# Substitutions in a minibinder against an aromatic-ring-hydroxylating dioxygenase

The target is the small subunit of an aromatic-ring-hydroxylating dioxygenase from Actinomycetes.

Target sequence: MIDVDTGLRTRLLDFLVEESAALDERRYTDWLGLLTDDFVYEVPVPQSREDPGMAQHADGIYLAHESKSFLTMRFTRVDSDYAWAERPAAFIRHFVSNLRVLDAGARDGRWTVGTNVLVARSRLPEATSLSSAGRHDVIVETPDGLRLQHRTVYLDSELPNDSQTSVIY

Starting binder sequence: MSQIIRDLIAYVRAHAGELTDDDGYADVMRRFADQHGLDVDQGREILQNAGLFMDEDSERYKTLARLYVAYAYSVVRERQ

Computed backbone of the complex, before any changes:
């Protein structure tokens, strides 16, 4: 953990709080606006706990790898002729905690931030599901404020459930 | 919707009886990828793009997601 001043730490936390609120409130245009144009979301295949130190993924093998352009299509697909809604949307809640600044780019306004996230997903009649992960986020300063440039999600489950594939962590 | 996505959806329907566990999901997706000459990244992209035509809370979406998850794990296990 890198020691940073309290003002910067508060800015980084407030940014991630707003980012999570946009997802939880289904404000997807707002959420997409918090991303850089080159943003990438990645979920690598989890490392086996039986073989620590072995690579758990080869280059290019991820459970999710989504660009901003793909995410834009994903969250605006309601205009698709083939979009089908079978039931009301699930309720999603992000709990973000344990913020650590892992790297501070020198004078470039670029930080790597680690957080823990717990995501609750509820859709009746299904039981509420909970899933946890670690995240490494690259956050950058822009003329318009802080933006998320990269998110890597480290899932705590070796066999992720179906809710993990539809959730942005 | 591209033809490869239509072919995937049809293929998954035709082999729905094999989707009983993670090995079944992985085998169905592997055979589809092999038949179309797709590497694992191309298979992931096709599955993700197919999901754009589905409600993310639907059973169809969940089936596609599980197809990719099982397939990705199977590729990782083969490389170990």
């Amino acid at each position: 953990m890198i020691d940073v001043d309290t003002g910067l730490r508060t800015r980084l936390l407030d940014f991630l709080v707003e980012e999570s609120a946009a997802l939880d409130e289904r404000r997807y245009t707002d959420w997409l606006g918090l991303l850089t144009d080159d943003f990438v979301y990645e979920v690598p295949v989890p490392q086996s706990r039986e073989d620590p130190g072995m690579a758990q993924h080869a280059d290019g093998i991820y459970l999710a790898h989504e660009s901003k352009s793909f995410l834009t299509m994903r969250f605006t697909r309601v205009d698709s002729d083939y979009a089908w809604a079978e039931r009301p949307a699930a309720f999603i809640r992000h709990f973000v905690s344990n913020l650590r600044v892992l790297d501070a780019g020198a004078r470039d306004g670029r930080w790597t931030v680690g957080t823990n996230v717990l995501v609750a997903r509820s859709r009746l009649p299904e039981a509420t599901s909970l899933s946890s992960a670690g995240r490494h986020d690259v956050i950058v300063e822009t003329p318009d404020g802080l933006r998320l440039q990269h998110r890597t999600v480290y899932l705590d489950s070796e066999l992720p459930n179906d809710s993990q594939t539809s959730v942005i962590y | 919707m591209s033809q490869i996505i239509r072919d995937l959806i049809a293929y998954v329907r035709a082999h729905a009886g094999e989707l009983t566990d993670d090995d079944g999901y992985a085998d169905v997706m592997r055979r589809f990828a092999d038949q179309h000459g797709l590497d694992v990244d191309q298979g992931r992209e096709i599955l993700q793009n197919a999901g754009l035509f589905m409600d993310e809370d639907s059973e169809r979406y969940k089936t596609l997601a599980r197809l990719y998850v099982a397939y990705a794990y199977s590729v990782v296990r083969e490389r170990q």

All structures and binding outcomes described here are computational predictions, and none has been measured.

Variant 1. L52Y replaces a leucine in the binder's third helix that rests against target F70, M73 and R74. The substitution is predicted to be neutral, so the starting design remains the current lead. Tyrosine keeps target M73 and reaches R77, but gives up F70 and R74. Binder G51 gains a backbone hydrogen bond to target R77 while other polar contacts disappear, so gains and losses may roughly cancel.

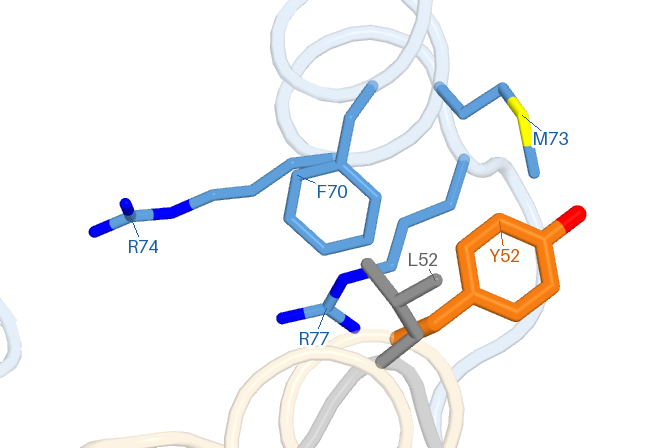
L52Y, with the old side chain in gray, the new one in orange, and target F70, M73, R74 and R77 in blue. Only one of the repeated predictions is pictured each time, with dashes for its possible hydrogen bonds; only those that persist from model to model count as bonds in the text.

Variant 2. Y73E changes a fourth-helix tyrosine that lies against target V45, P46, E158 and P160 and hydrogen-bonds to the E158 backbone. Predicted binding is much weaker, and the binder cannot be placed reliably. Glutamate probably sacrifices the ring's packing while bringing negative charge to a largely nonpolar patch beside an acidic residue.

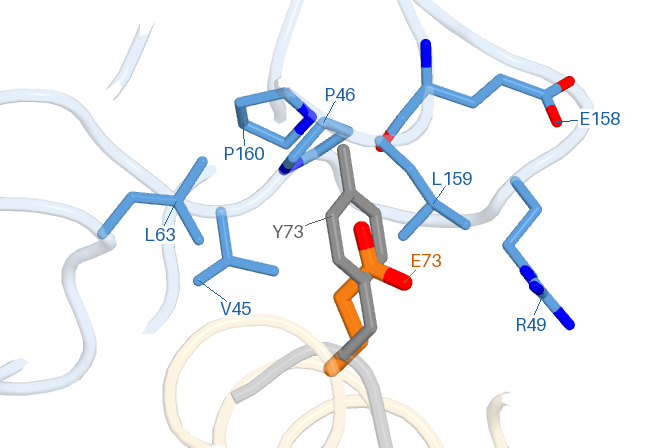
Y73E with target V45, P46, E158 and P160.

Variant 3. A72W enlarges a fourth-helix alanine that only grazes target V45, I61, Y62 and L63. The calculation strongly disfavors it and yields no dependable arrangement of the complex. Light contact need not imply spare room: the helix likely sits too close to the target to admit an indole ring.

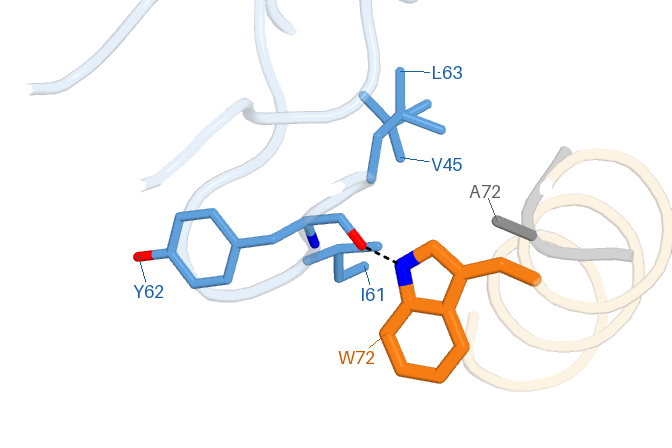
A72W beside target V45, I61, Y62 and L63.

Variant 4. E56N/A72Q alters the same alanine along with a loop glutamate that forms salt bridges to target R74 and R77 and touches S166. The pair is expected to reduce affinity sharply, and the new contacts cannot be modelled with confidence. Lost charge pairing at position 56 and crowding at 72 are both plausible, but their effects cannot be separated here.

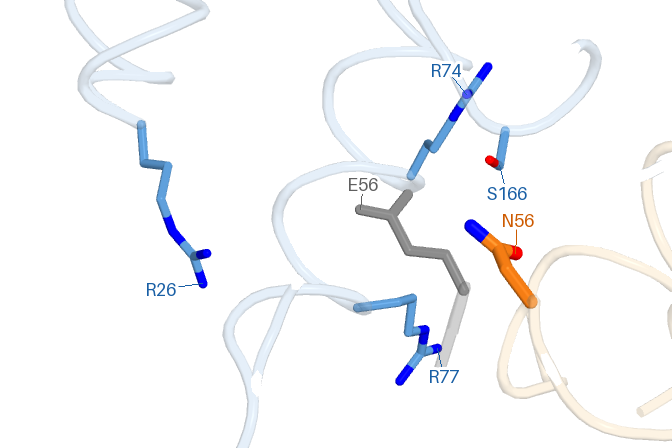
E56N with target R26, R74, R77 and S166.

Variant 5. Y68Q replaces a fourth-helix tyrosine that leans on target Y62 and L63 and hydrogen-bonds to the Y62 backbone. Predicted binding is much stronger, and this variant becomes the current lead. Glutamine bonds to the backbone of target L63 instead, while binder Q48 switches from target E66 to the H65 backbone and binder M54 loses its bond to target R77. A slimmer, flexible hydrogen-bonding side chain may suit this target strand better than a rigid ring.

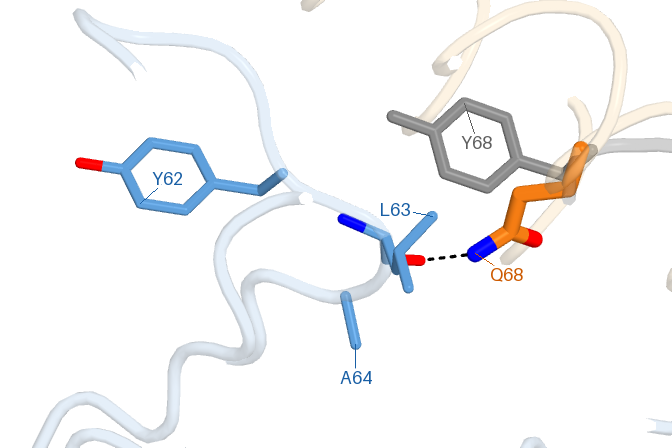
Y68Q alongside target Y62, L63 and A64.

Variant 6. A72L, made in the lead that now carries Q68, puts leucine where alanine skims target V45, I61, Y62 and L63. It is predicted to be deleterious. Leucine does contact target L63, and binder Y61 gains a hydrogen bond to target T165, but binder Q48 returns from the target's H65 backbone to E66. The added bulk may shift the binder's seating, so that new contacts come at the expense of overall fit.

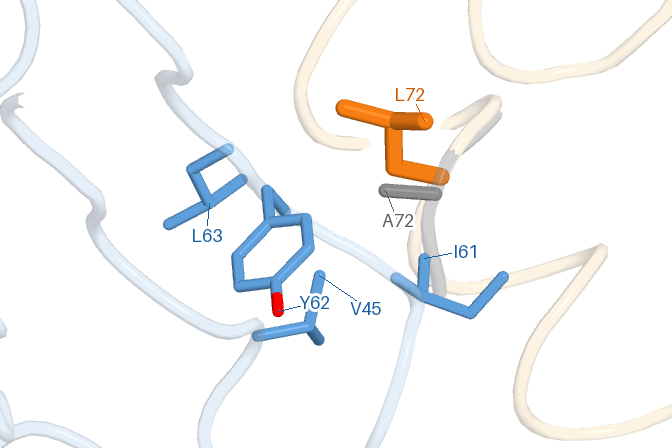
A72L among target V45, I61, Y62 and L63.

Variant 7. R44L/Y61F changes a third-helix arginine lying across target Y62, A64 and H65, and a fourth-helix tyrosine touching target S166. Together they are expected to hurt. Leucine makes only marginal contact with target Y62, as phenylalanine does with T165 and S166, and binder D55 loses a salt bridge to target R123. Both replacements may simply be too short, though neither can be blamed individually.

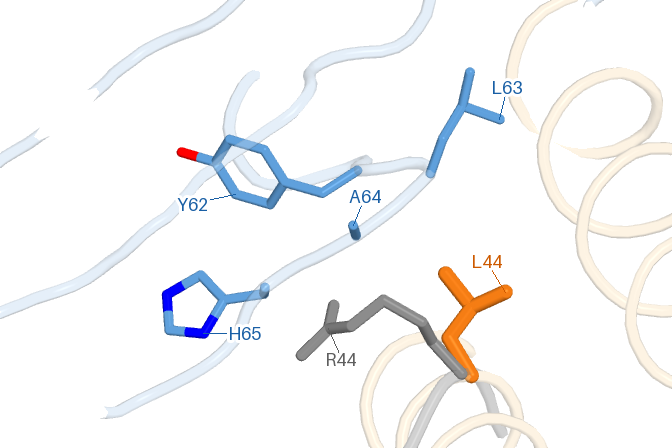
R44L with target Y62, L63, A64 and H65.

Variant 8. R44Q changes only the arginine that spans target Y62, A64 and H65. The calculation disfavors it. Glutamine hydrogen-bonds to the backbones of target G60 and Y62, but the arginine's packing is gone, as is the salt bridge from binder D55 to target R123. Arginine's length or charge appears to be worth more here than the new hydrogen bonds.

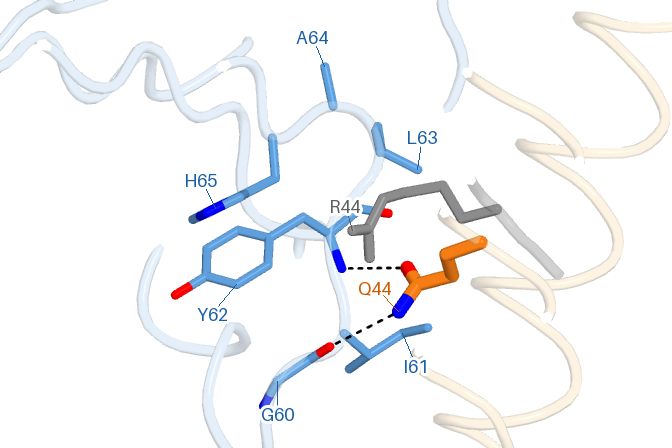
R44Q beside the target segment from G60 to H65.

Variant 9. Q48L/V69W replaces a third-helix glutamine that bonds to the target's H65 backbone and touches F70, plus a fourth-helix valine resting on target P160. Predicted binding is weaker. Leucine retains target F70, tryptophan spreads over target L63, L155, L159 and P160, and binder R44 stops packing against target H65. The missing glutamine hydrogen bond, the tryptophan's bulk or both could be responsible.

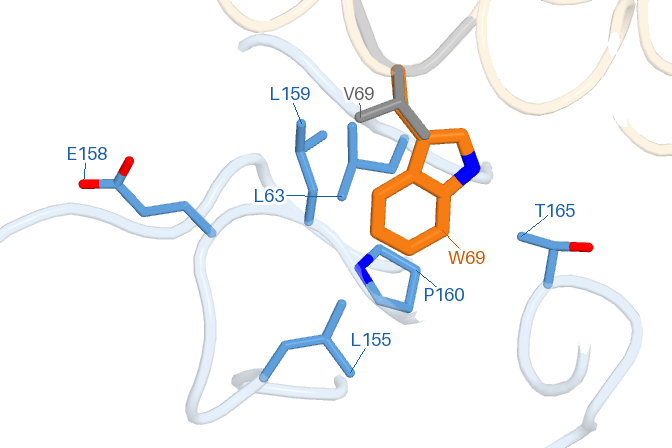
V69W with target L63, L155, L159 and P160.

Variant 10. M54Y/R60E alters a loop methionine and a fourth-helix arginine, neither of which contacts the target consistently. The pair is expected to enhance affinity and joins Q68 in the current lead. The backbone of binder Y54 hydrogen-bonds to target R77, binder E60 finds no stable partner on the target, and binder D55 loses its salt bridge to target R123. Tyrosine may settle the loop, or the charge reversal may suit the target's arginines, but neither substitution is tested alone.

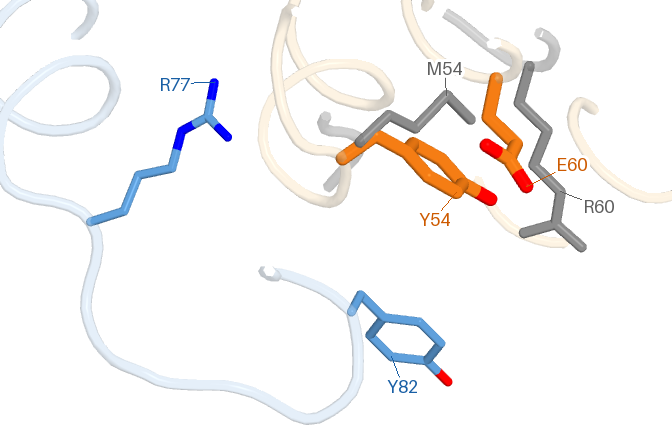
M54Y/R60E with target R77 and Y82.

Variant 11. L52I/D55V changes the leucine seated on target F70, M73 and R74, and a loop aspartate touching target W84. The combination is predicted to be deleterious. Isoleucine keeps target F70 and M73 but loses R74, while valine still meets W84. Branching near the backbone may fit poorly at position 52, and removing an acid from a loop facing arginines could also carry a cost.

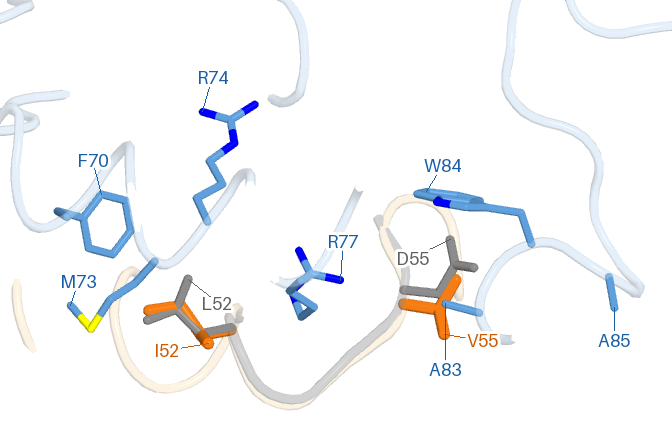
L52I/D55V with target F70, M73, R74 and W84.

Variant 12. L52F puts an aromatic ring in place of that same leucine on target F70, M73 and R74. It is expected to reduce affinity greatly. Phenylalanine retains target F70 and R74 but loses M73, and despite some gains elsewhere, binder Q48 leaves the target's H65 backbone and binder Y73 leaves target L63. Size alone is a poor explanation, since tyrosine is predicted to be neutral in the starting design. Contact with target M73, which tyrosine keeps, may matter, as may the intervening substitutions.

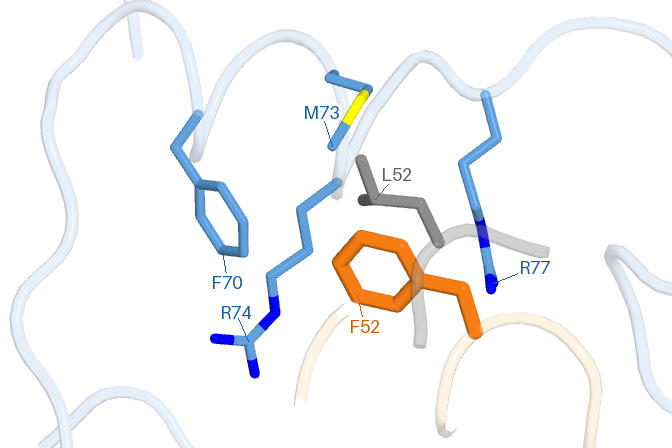
L52F beside target F70, M73, R74 and R77.

Variant 13. Q68R exchanges the glutamine that hydrogen-bonds to the backbone of target L63. The calculation favors it, and R68 enters the current lead alongside Y54 and E60. Arginine makes the same backbone bond, so the contacts do not explain the gain. It does fit the idea that this position prefers a flexible hydrogen-bond donor.

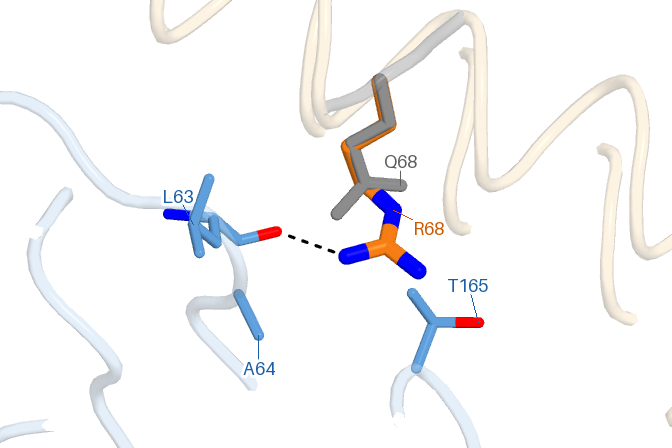
Q68R with target L63, A64 and T165.

Variant 14. K62R replaces a fourth-helix lysine that just brushes target E126. Predicted binding is essentially unchanged, and the current lead keeps lysine. Arginine does form a salt bridge with target E126, but the cost of ordering the side chains and stripping away their water may offset the attraction.

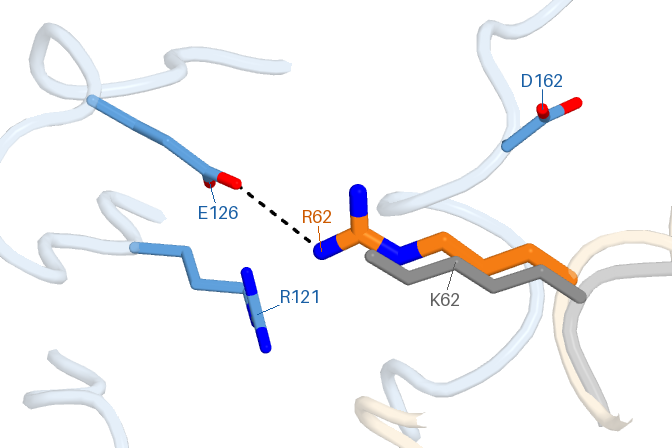
K62R near target R121, E126 and D162.

Variant 15. R44M/Y54L removes the arginine that covers target Y62, A64 and H65 and bonds to the H65 backbone, together with the tyrosine whose backbone bonds to target R77. The pair is predicted to be strongly deleterious. Methionine scarcely reaches target Y62 and L63, leucine makes no lasting contact, and binder V76 loses target A58. The result agrees with the other variants at position 44, although loosening the loop may add to the penalty.

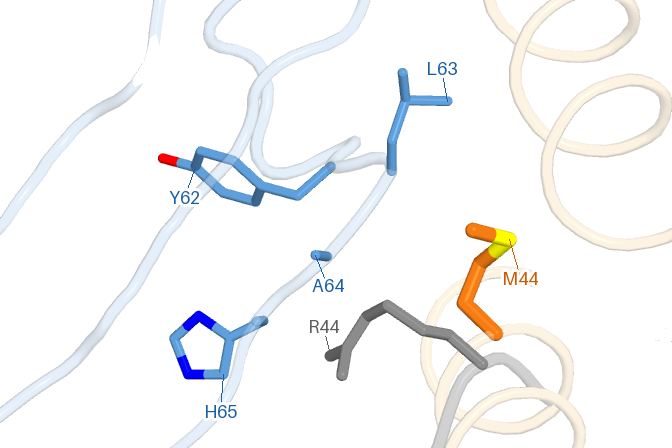
R44M alongside target Y62, L63, A64 and H65.

Variant 16. N49E/E56L changes a third-helix asparagine at the fringe of target F70, and the loop glutamate paired with target R74 and R77. This variant is expected to hurt and is not kept. Binder E49 remains peripheral, while L56 still touches target S166 but forms no salt bridges, and binder L52 loses a backbone bond to target R77. Lost charge pairing is the likelier cause, though a contribution from N49E cannot be excluded.

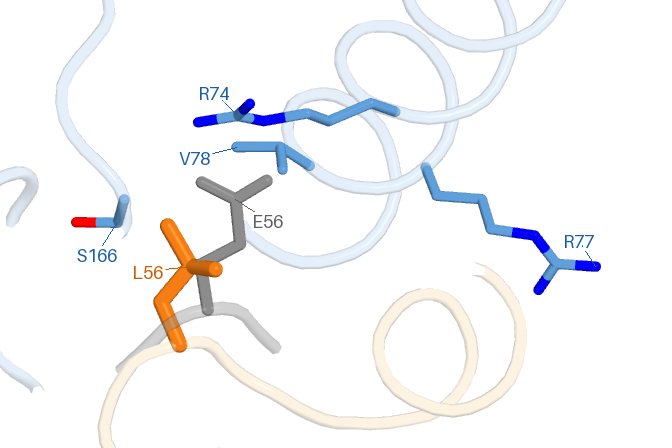
E56L with target R74, R77, V78 and S166.

The best design overall is variant 13, which carries M54Y/R60E/Y68R relative to the start. Its predicted binding is much stronger than the starting design's, and its interface is modelled with confidence.

Final binder sequence: MSQIIRDLIAYVRAHAGELTDDDGYADVMRRFADQHGLDVDQGREILQNAGLFYDEDSEEYKTLARLRVAYAYSVVRERQ

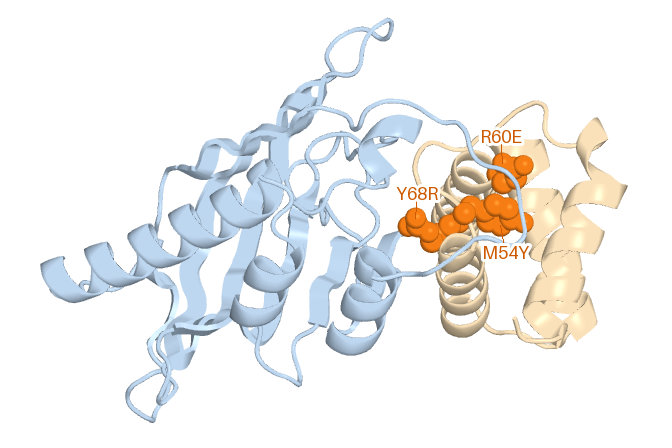
The final complex, with the target in pale blue, the binder in pale orange and the M54Y/R60E/Y68R side chains as orange spheres.

Along the target's Y62 to H65 segment, the predictions favor long, flexible hydrogen-bond donors: arginine at binder position 44, and arginine ahead of glutamine, with both well ahead of tyrosine, at 68. Binder Q48 also bonds to this backbone. Nearby, they favor a small alanine at binder position 72 and tyrosine at 73, against target V45, P46 and E158. Binder V69, V75 and V76 supply nonpolar packing around target I61 and L63, although V75 and V76 are never varied.

On the target's F70 to R74 helix, no replacement tried improves on binder L52. The following loop presents acidic E56 to target R74 and R77, and the unvaried D57 to target R121 and R123, while binder Y54 and E60 are favored as a pair.

The predictions argue against bulk at binder position 72, glutamate at 73, phenylalanine at 52 and shorter, uncharged residues at 44. Less directly, since the evidence comes from paired substitutions, they also discourage removing the acid at 56. An added contact is no guarantee of stronger predicted binding, especially when it displaces an existing one.